Interviewer: The target is U21-hexatoxin-Hi1a from Hadronyche infensa.

Target sequence: NRWNLGYGIPHKQVKLPNGQLCKEPGDSCSKRDECCKADDQKTYSSGCAQTWSAMEGGFVRECYICAVESSMC

Starting binder: GPHPHYLLRIFLPFLRRIFEEGPEVVGGSEENRRKFERMREVYEILERRIFGSEEEELSEETNRLLEEMSELMNSFPSLKERHERFLREN

Computed backbone of the complex, before any changes:
Amino acid sequence: NRWNLGYGIPHKQVKLPNGQLCKEPGDSCSKRDECCKADDQKTYSSGCAQTWSAMEGGFVRECYICAVESSMC
Amino acid sequence: GPHPHYLLRIFLPFLRRIFEEGPEVVGGSEENRRKFERMREVYEILERRIFGSEEEELSEETNRLLEEMSELMNSFPSLKERHERFLREN
Repeated sequence: NRWNLGYGIPHKQVKLPNGQLCKEPGDSCSKRDECCKADDQKTYSSGCAQTWSAMEGGFVRECYICAVESSMC
Repeated sequence: GPHPHYLLRIFLPFLRRIFEEGPEVVGGSEENRRKFERMREVYEILERRIFGSEEEELSEETNRLLEEMSELMNSFPSLKERHERFLREN
């Protein structure tokens, strides 16, 4: 059981409708649709949610990937 | 879709581990011990509100508690290092 942002879960950077590449787990975001999706979307879901960032020294919204069957996801 | 507070629900168990280890991580001064105990109090409230809520928007009170937690976390460089290590150990 991992307490991470899903960084190691396979995903690809794809171009979004606005022409920018999707944001990776750990990247700052405003909305879920900015974030990259896992290669296996049946097993893994993606989101954008608040977490504490040591780098920023505060709570910021970050992209993540989590397992759909996890009680935390 | 995923739980709207997924990352906070992961962050809180990190803090629980810190509180289980005890105040050594923040040093022995009286002021640091008081801050550590305040962190525990804030954590307990946040745990109930975050784990007990399915609502996407957090209440104003919950947001104030997150701001207080952030200030407390920032006052302890050791917690910053611990959090970074926690994230790396996947």

All structures and binding effects here are computed, and none is measured.

Does Y6F damage binding to the target?

Designer: It does; predicted binding suffers. In the binder's first helix, Y6 rests against target Y64, C66, M72 and C73. Phenylalanine keeps those partners but lacks the hydroxyl. Nearby, binder L7 trades target L5 and E62 for Q50, so the hydroxyl may help seat the helix. Y6 stays.

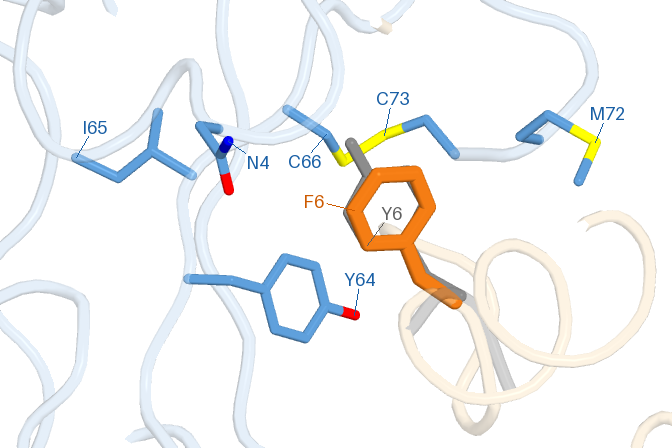
Y6F beside target Y64, C66, M72 and C73, with the old side chain gray, the new one orange and target residues blue. Each close-up shows one of several predicted models, with close polar atoms joined by dashes; the text counts only contacts that most of the models share.

Interviewer: Up, down or flat: how does F86V affect binding?

Designer: Flat, by prediction. F86, in the binder's fourth helix, has no steady target contact, and the smaller valine only grazes target W3. The ring seems to matter little here, and the baseline is unchanged.

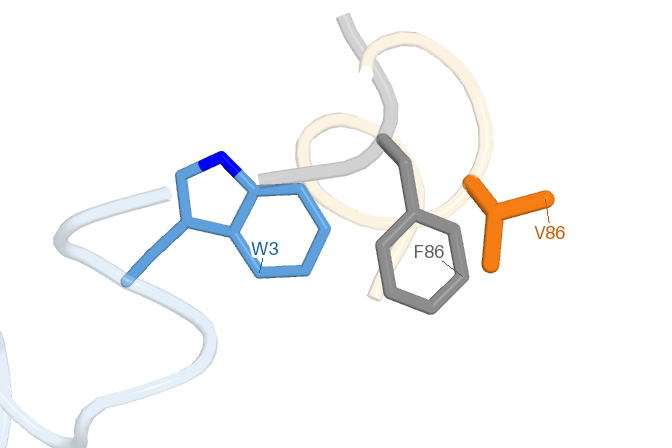
F86V with target W3.

Interviewer: How does L7F/I10H/P13L/K80R bind compared with the baseline?

Designer: It is predicted to bind more weakly. In the first helix, binder L7 sits against target L5, A49, T51, E62 and Y64, binder I10 meets target W3, and P13 has no steady partner. Binder K80, in the fourth helix, touches target W52 and A54. The mutant cannot be placed reliably, so contacts cannot say which mutation is responsible. It is set aside.

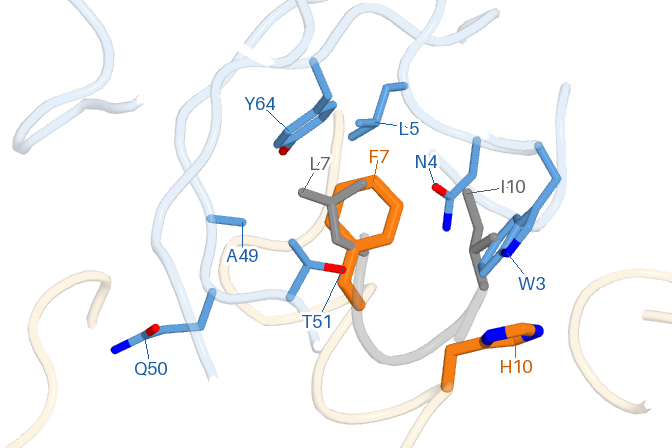
L7F and I10H from this mutant, with target W3, N4, L5, A49, Q50, T51 and Y64.

Interviewer: Would L7F/I10H alone hurt how the binder sticks?

Designer: Yes, it's predicted to hurt badly. A larger ring replaces binder L7, and a more polar one replaces I10, the hydrophobic partner of target W3. Either might disturb the fit, but the modelled arrangement is too uncertain to tell. The baseline stands.

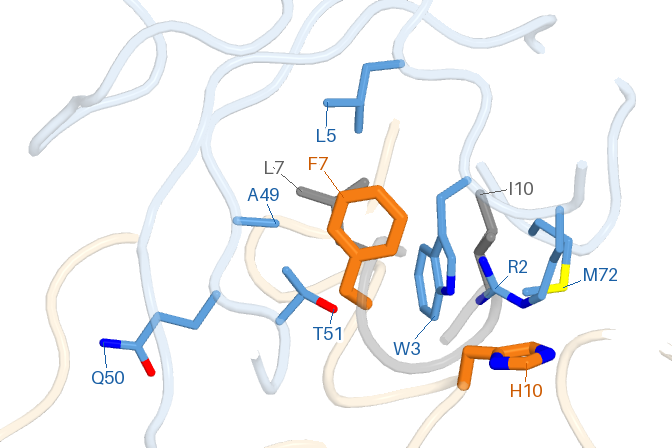
L7F/I10H with target R2, W3, L5, A49, Q50, T51 and M72.

Interviewer: Is F51Y damaging to binding?

Designer: It is; modelled binding weakens. F51, in the binder's second helix, leans on target M72, as does the tyrosine. A hydroxyl may be less welcome beside that nonpolar side chain. Still, the mutant gains contacts with target R2 and W3, so the contacts don't explain the decline. F51 stays.

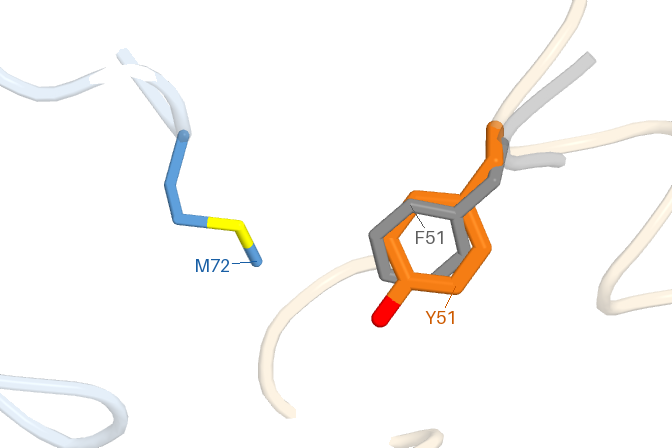
F51Y with target M72.

Interviewer: Does L66Q/N90T send binding up or down, or leave it flat?

Designer: The prediction is flat. In the binder's third helix, glutamine preserves L66's contact with target F59, and its amide adds a hydrogen bond to target Q50. At the binder's tail, N90 only brushes target R2 and W3, whereas threonine hydrogen-bonds to target N4. These bonds may merely replace bonds to water. Neither mutation is kept.

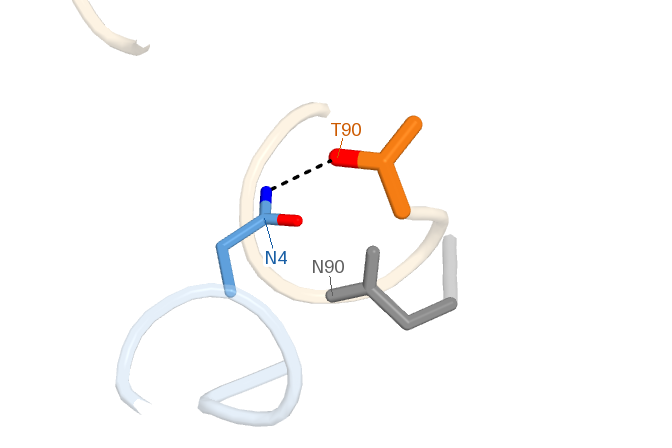
N90T with target N4, the old binder overlaid on the new pose.

Interviewer: How does P2I compare with the baseline?

Designer: It is expected to bind far more weakly. P2, in the binder's opening loop, nestles against target S45, S46, Y64 and C73. With isoleucine, no dependable binding arrangement emerges. Proline's ring restricts the backbone and may hold this loop in a shape that suits the target. P2 remains.

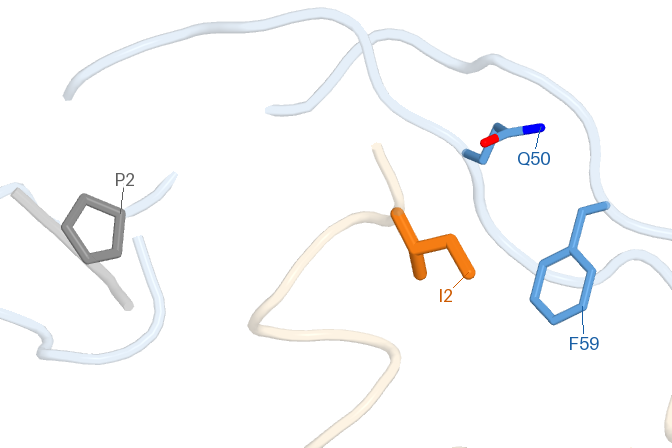
P2I with target Q50 and F59, the old binder overlaid on the new pose.

Interviewer: Would L7Y/M69T hurt binding?

Designer: No, the prediction shows no real effect. Tyrosine at binder position 7 keeps leucine's partners, reaches target Q50 and hydrogen-bonds to the backbone of target C63. In the third helix, the shorter threonine loses binder M69's contact with target F59. A gain and a loss may cancel, or both may be unimportant. Position 7 can apparently house a ring, but the baseline stays.

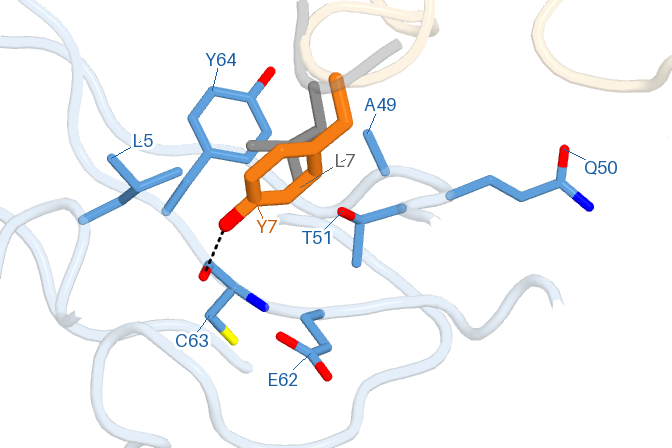
L7Y among target L5, A49, Q50, T51, E62, C63 and Y64.

Interviewer: Does N90F harm binding?

Designer: It doesn't; computed binding is stable. The binder's terminal asparagine skims target R2 and W3, and phenylalanine just skims W3 and N4. A hydrophobic ring probably offers little without a surface to bury itself against. N90 is retained.

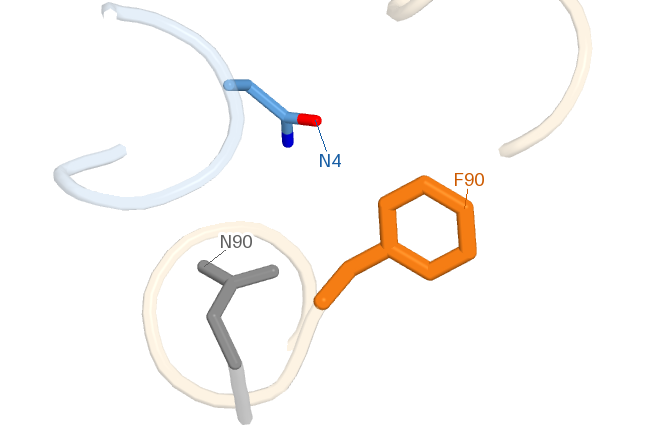
N90F with target N4, the old binder overlaid on the new pose.

Interviewer: Up, down or flat for L7F/K80R?

Designer: Far down, by prediction. Both binder side chains grow, one where L7 meets the target patch around A49 and T51, the other where K80 meets target W52 and A54. The mutant's placement is unreliable, leaving its contacts and the cause unresolved. The pair is dropped.

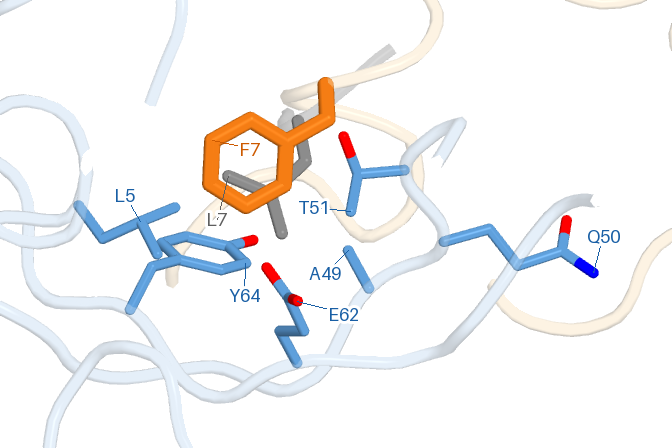
L7F with target L5, A49, Q50, T51, E62 and Y64.

Interviewer: Describe how H3P/R9F binds relative to the baseline.

Designer: Much more weakly, according to the prediction. In the baseline, binder H3 in the opening loop makes a backbone hydrogen bond to target Y64. Binder R9, in the first helix, bonds to the backbone of target S71 and lies against M72. Proline has no backbone NH, and phenylalanine's side chain cannot donate a hydrogen bond, so both links may be at risk. No trustworthy pose confirms that, and neither mutation is kept.

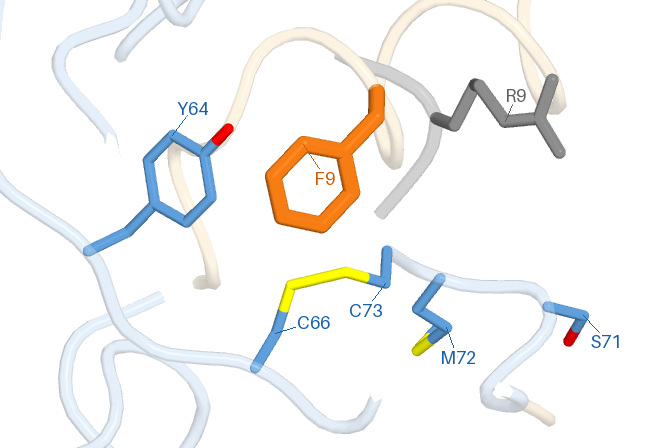
R9F with target Y64, C66, S71, M72 and C73.

Interviewer: Would L7F/I10H/P13L/H83Y hurt how the binder sticks?

Designer: No, it's predicted to help greatly. Binder F7 keeps leucine's partners and adds target N4 and Q50. Binder H10 holds target W3, as isoleucine does, and also reaches N4 and M72. Binder L13 meets target M72 where proline has no steady contact, and may also make the helix more regular. In the fourth helix, Y83 replaces histidine against target W52, offering a larger ring. Meanwhile, binder F51 loses target M72 and binder M69 loses target F59.

Interviewer: Can any one mutation take the credit?

Designer: None is isolated. L7F/I10H/P13L fares poorly alongside K80R and well alongside H83Y, but that comparison changes two positions. The first-helix mutations appear to depend on their company. All four carry forward as the new baseline.

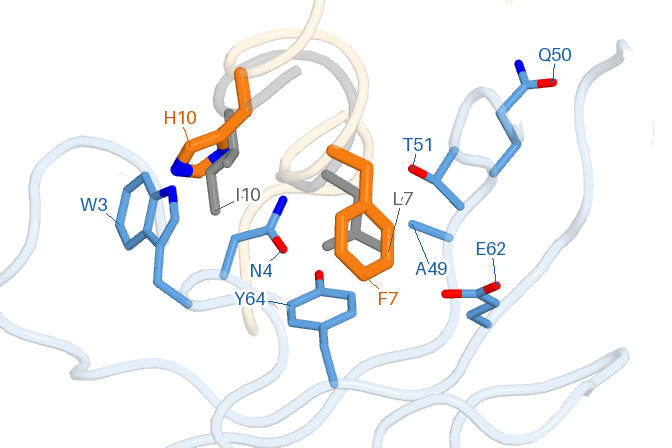
L7F and I10H from this mutant, with target W3, N4, A49, Q50, T51, E62 and Y64.

Interviewer: Does adding R49E/K80R damage binding?

Designer: It doesn't; predicted binding improves. R49E reverses a charge in the binder's second helix, with no steady target contact before or after. Binder R80 stays against target W52 but gives up lysine's packing and hydrogen bond with target A54. Those contacts don't explain the gain. Altered charge balance might contribute, but the mutations are not separated, and K80R also appears in poorer mutants. Both join the baseline.

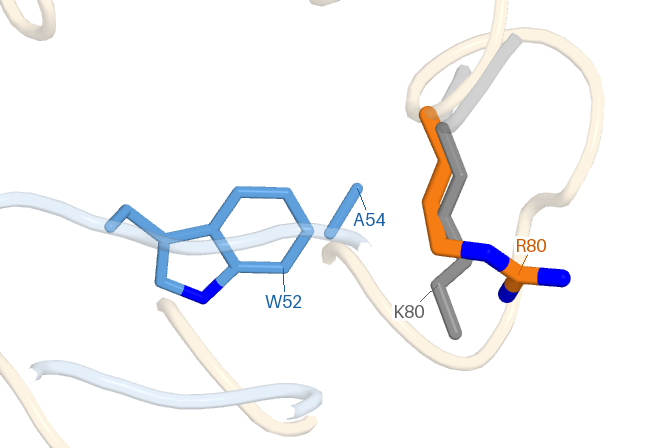
K80R with target W52 and A54.

Interviewer: Is binding up, down or flat with G28M?

Designer: Up, as modelled. Position 28 lies in a binder loop, where neither residue makes steady contact with the target. Replacing flexible glycine might steady the loop, though the contacts offer no explanation. G28M is kept.

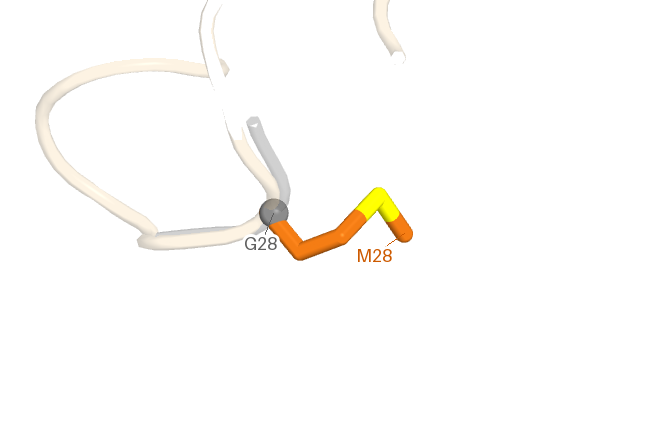
G28M, with no target residue close enough to be drawn.

Interviewer: Which design comes out best overall?

Designer: The one carrying L7F/I10H/P13L/G28M/R49E/K80R/H83Y. It is predicted to bind far better than the start, and its interface is modelled with confidence.

Final binder: GPHPHYFLRHFLLFLRRIFEEGPEVVGMSEENRRKFERMREVYEILEREIFGSEEEELSEETNRLLEEMSELMNSFPSLRERYERFLREN

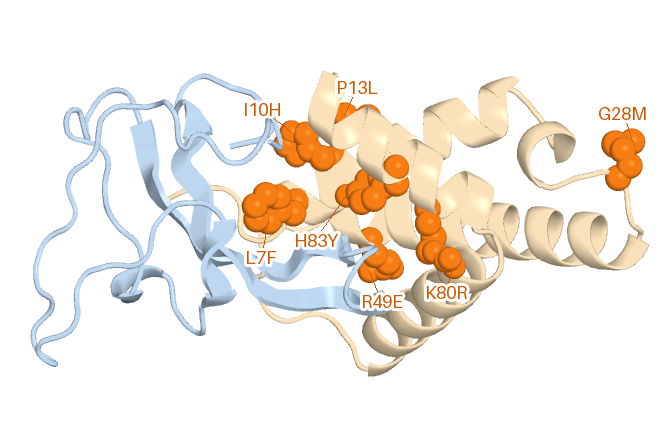
The final complex, with the target pale blue, the binder pale orange and side chains that differ from the start as orange spheres.

Interviewer: What does this target want from a binder?

Designer: The predictions favor broad hydrophobic and aromatic packing, edged with hydrogen bonds. In the binder's opening loop, that means proline at 2 against target S45, S46 and Y64, and a backbone at 3 able to bond to Y64. In the first helix, they favor tyrosine at 6 against target Y64, C66, M72 and C73, and retain arginine at 9 for the backbone of target S71.

Binder F7, H10, L13 and Y83 are favored as a set: a ring for the target patch around A49 and T51, a polar ring for target W3 and N4, an aliphatic chain for target M72, and an aromatic partner for target W52. Binder L8, F11, L66 and M73 supply further nonpolar cover across target W52 and F59, while polar S70 and N74 on the binder bond to the backbone of target G57. Of these, only L66 is varied, and glutamine appears tolerable there.

The predictions argue against P2I, Y6F, F51Y and H3P/R9F, and against L7F/I10H or L7F/K80R on their own. They show little return from the mutations at binder positions 86 and 90, yet favor methionine at 28, away from the interface.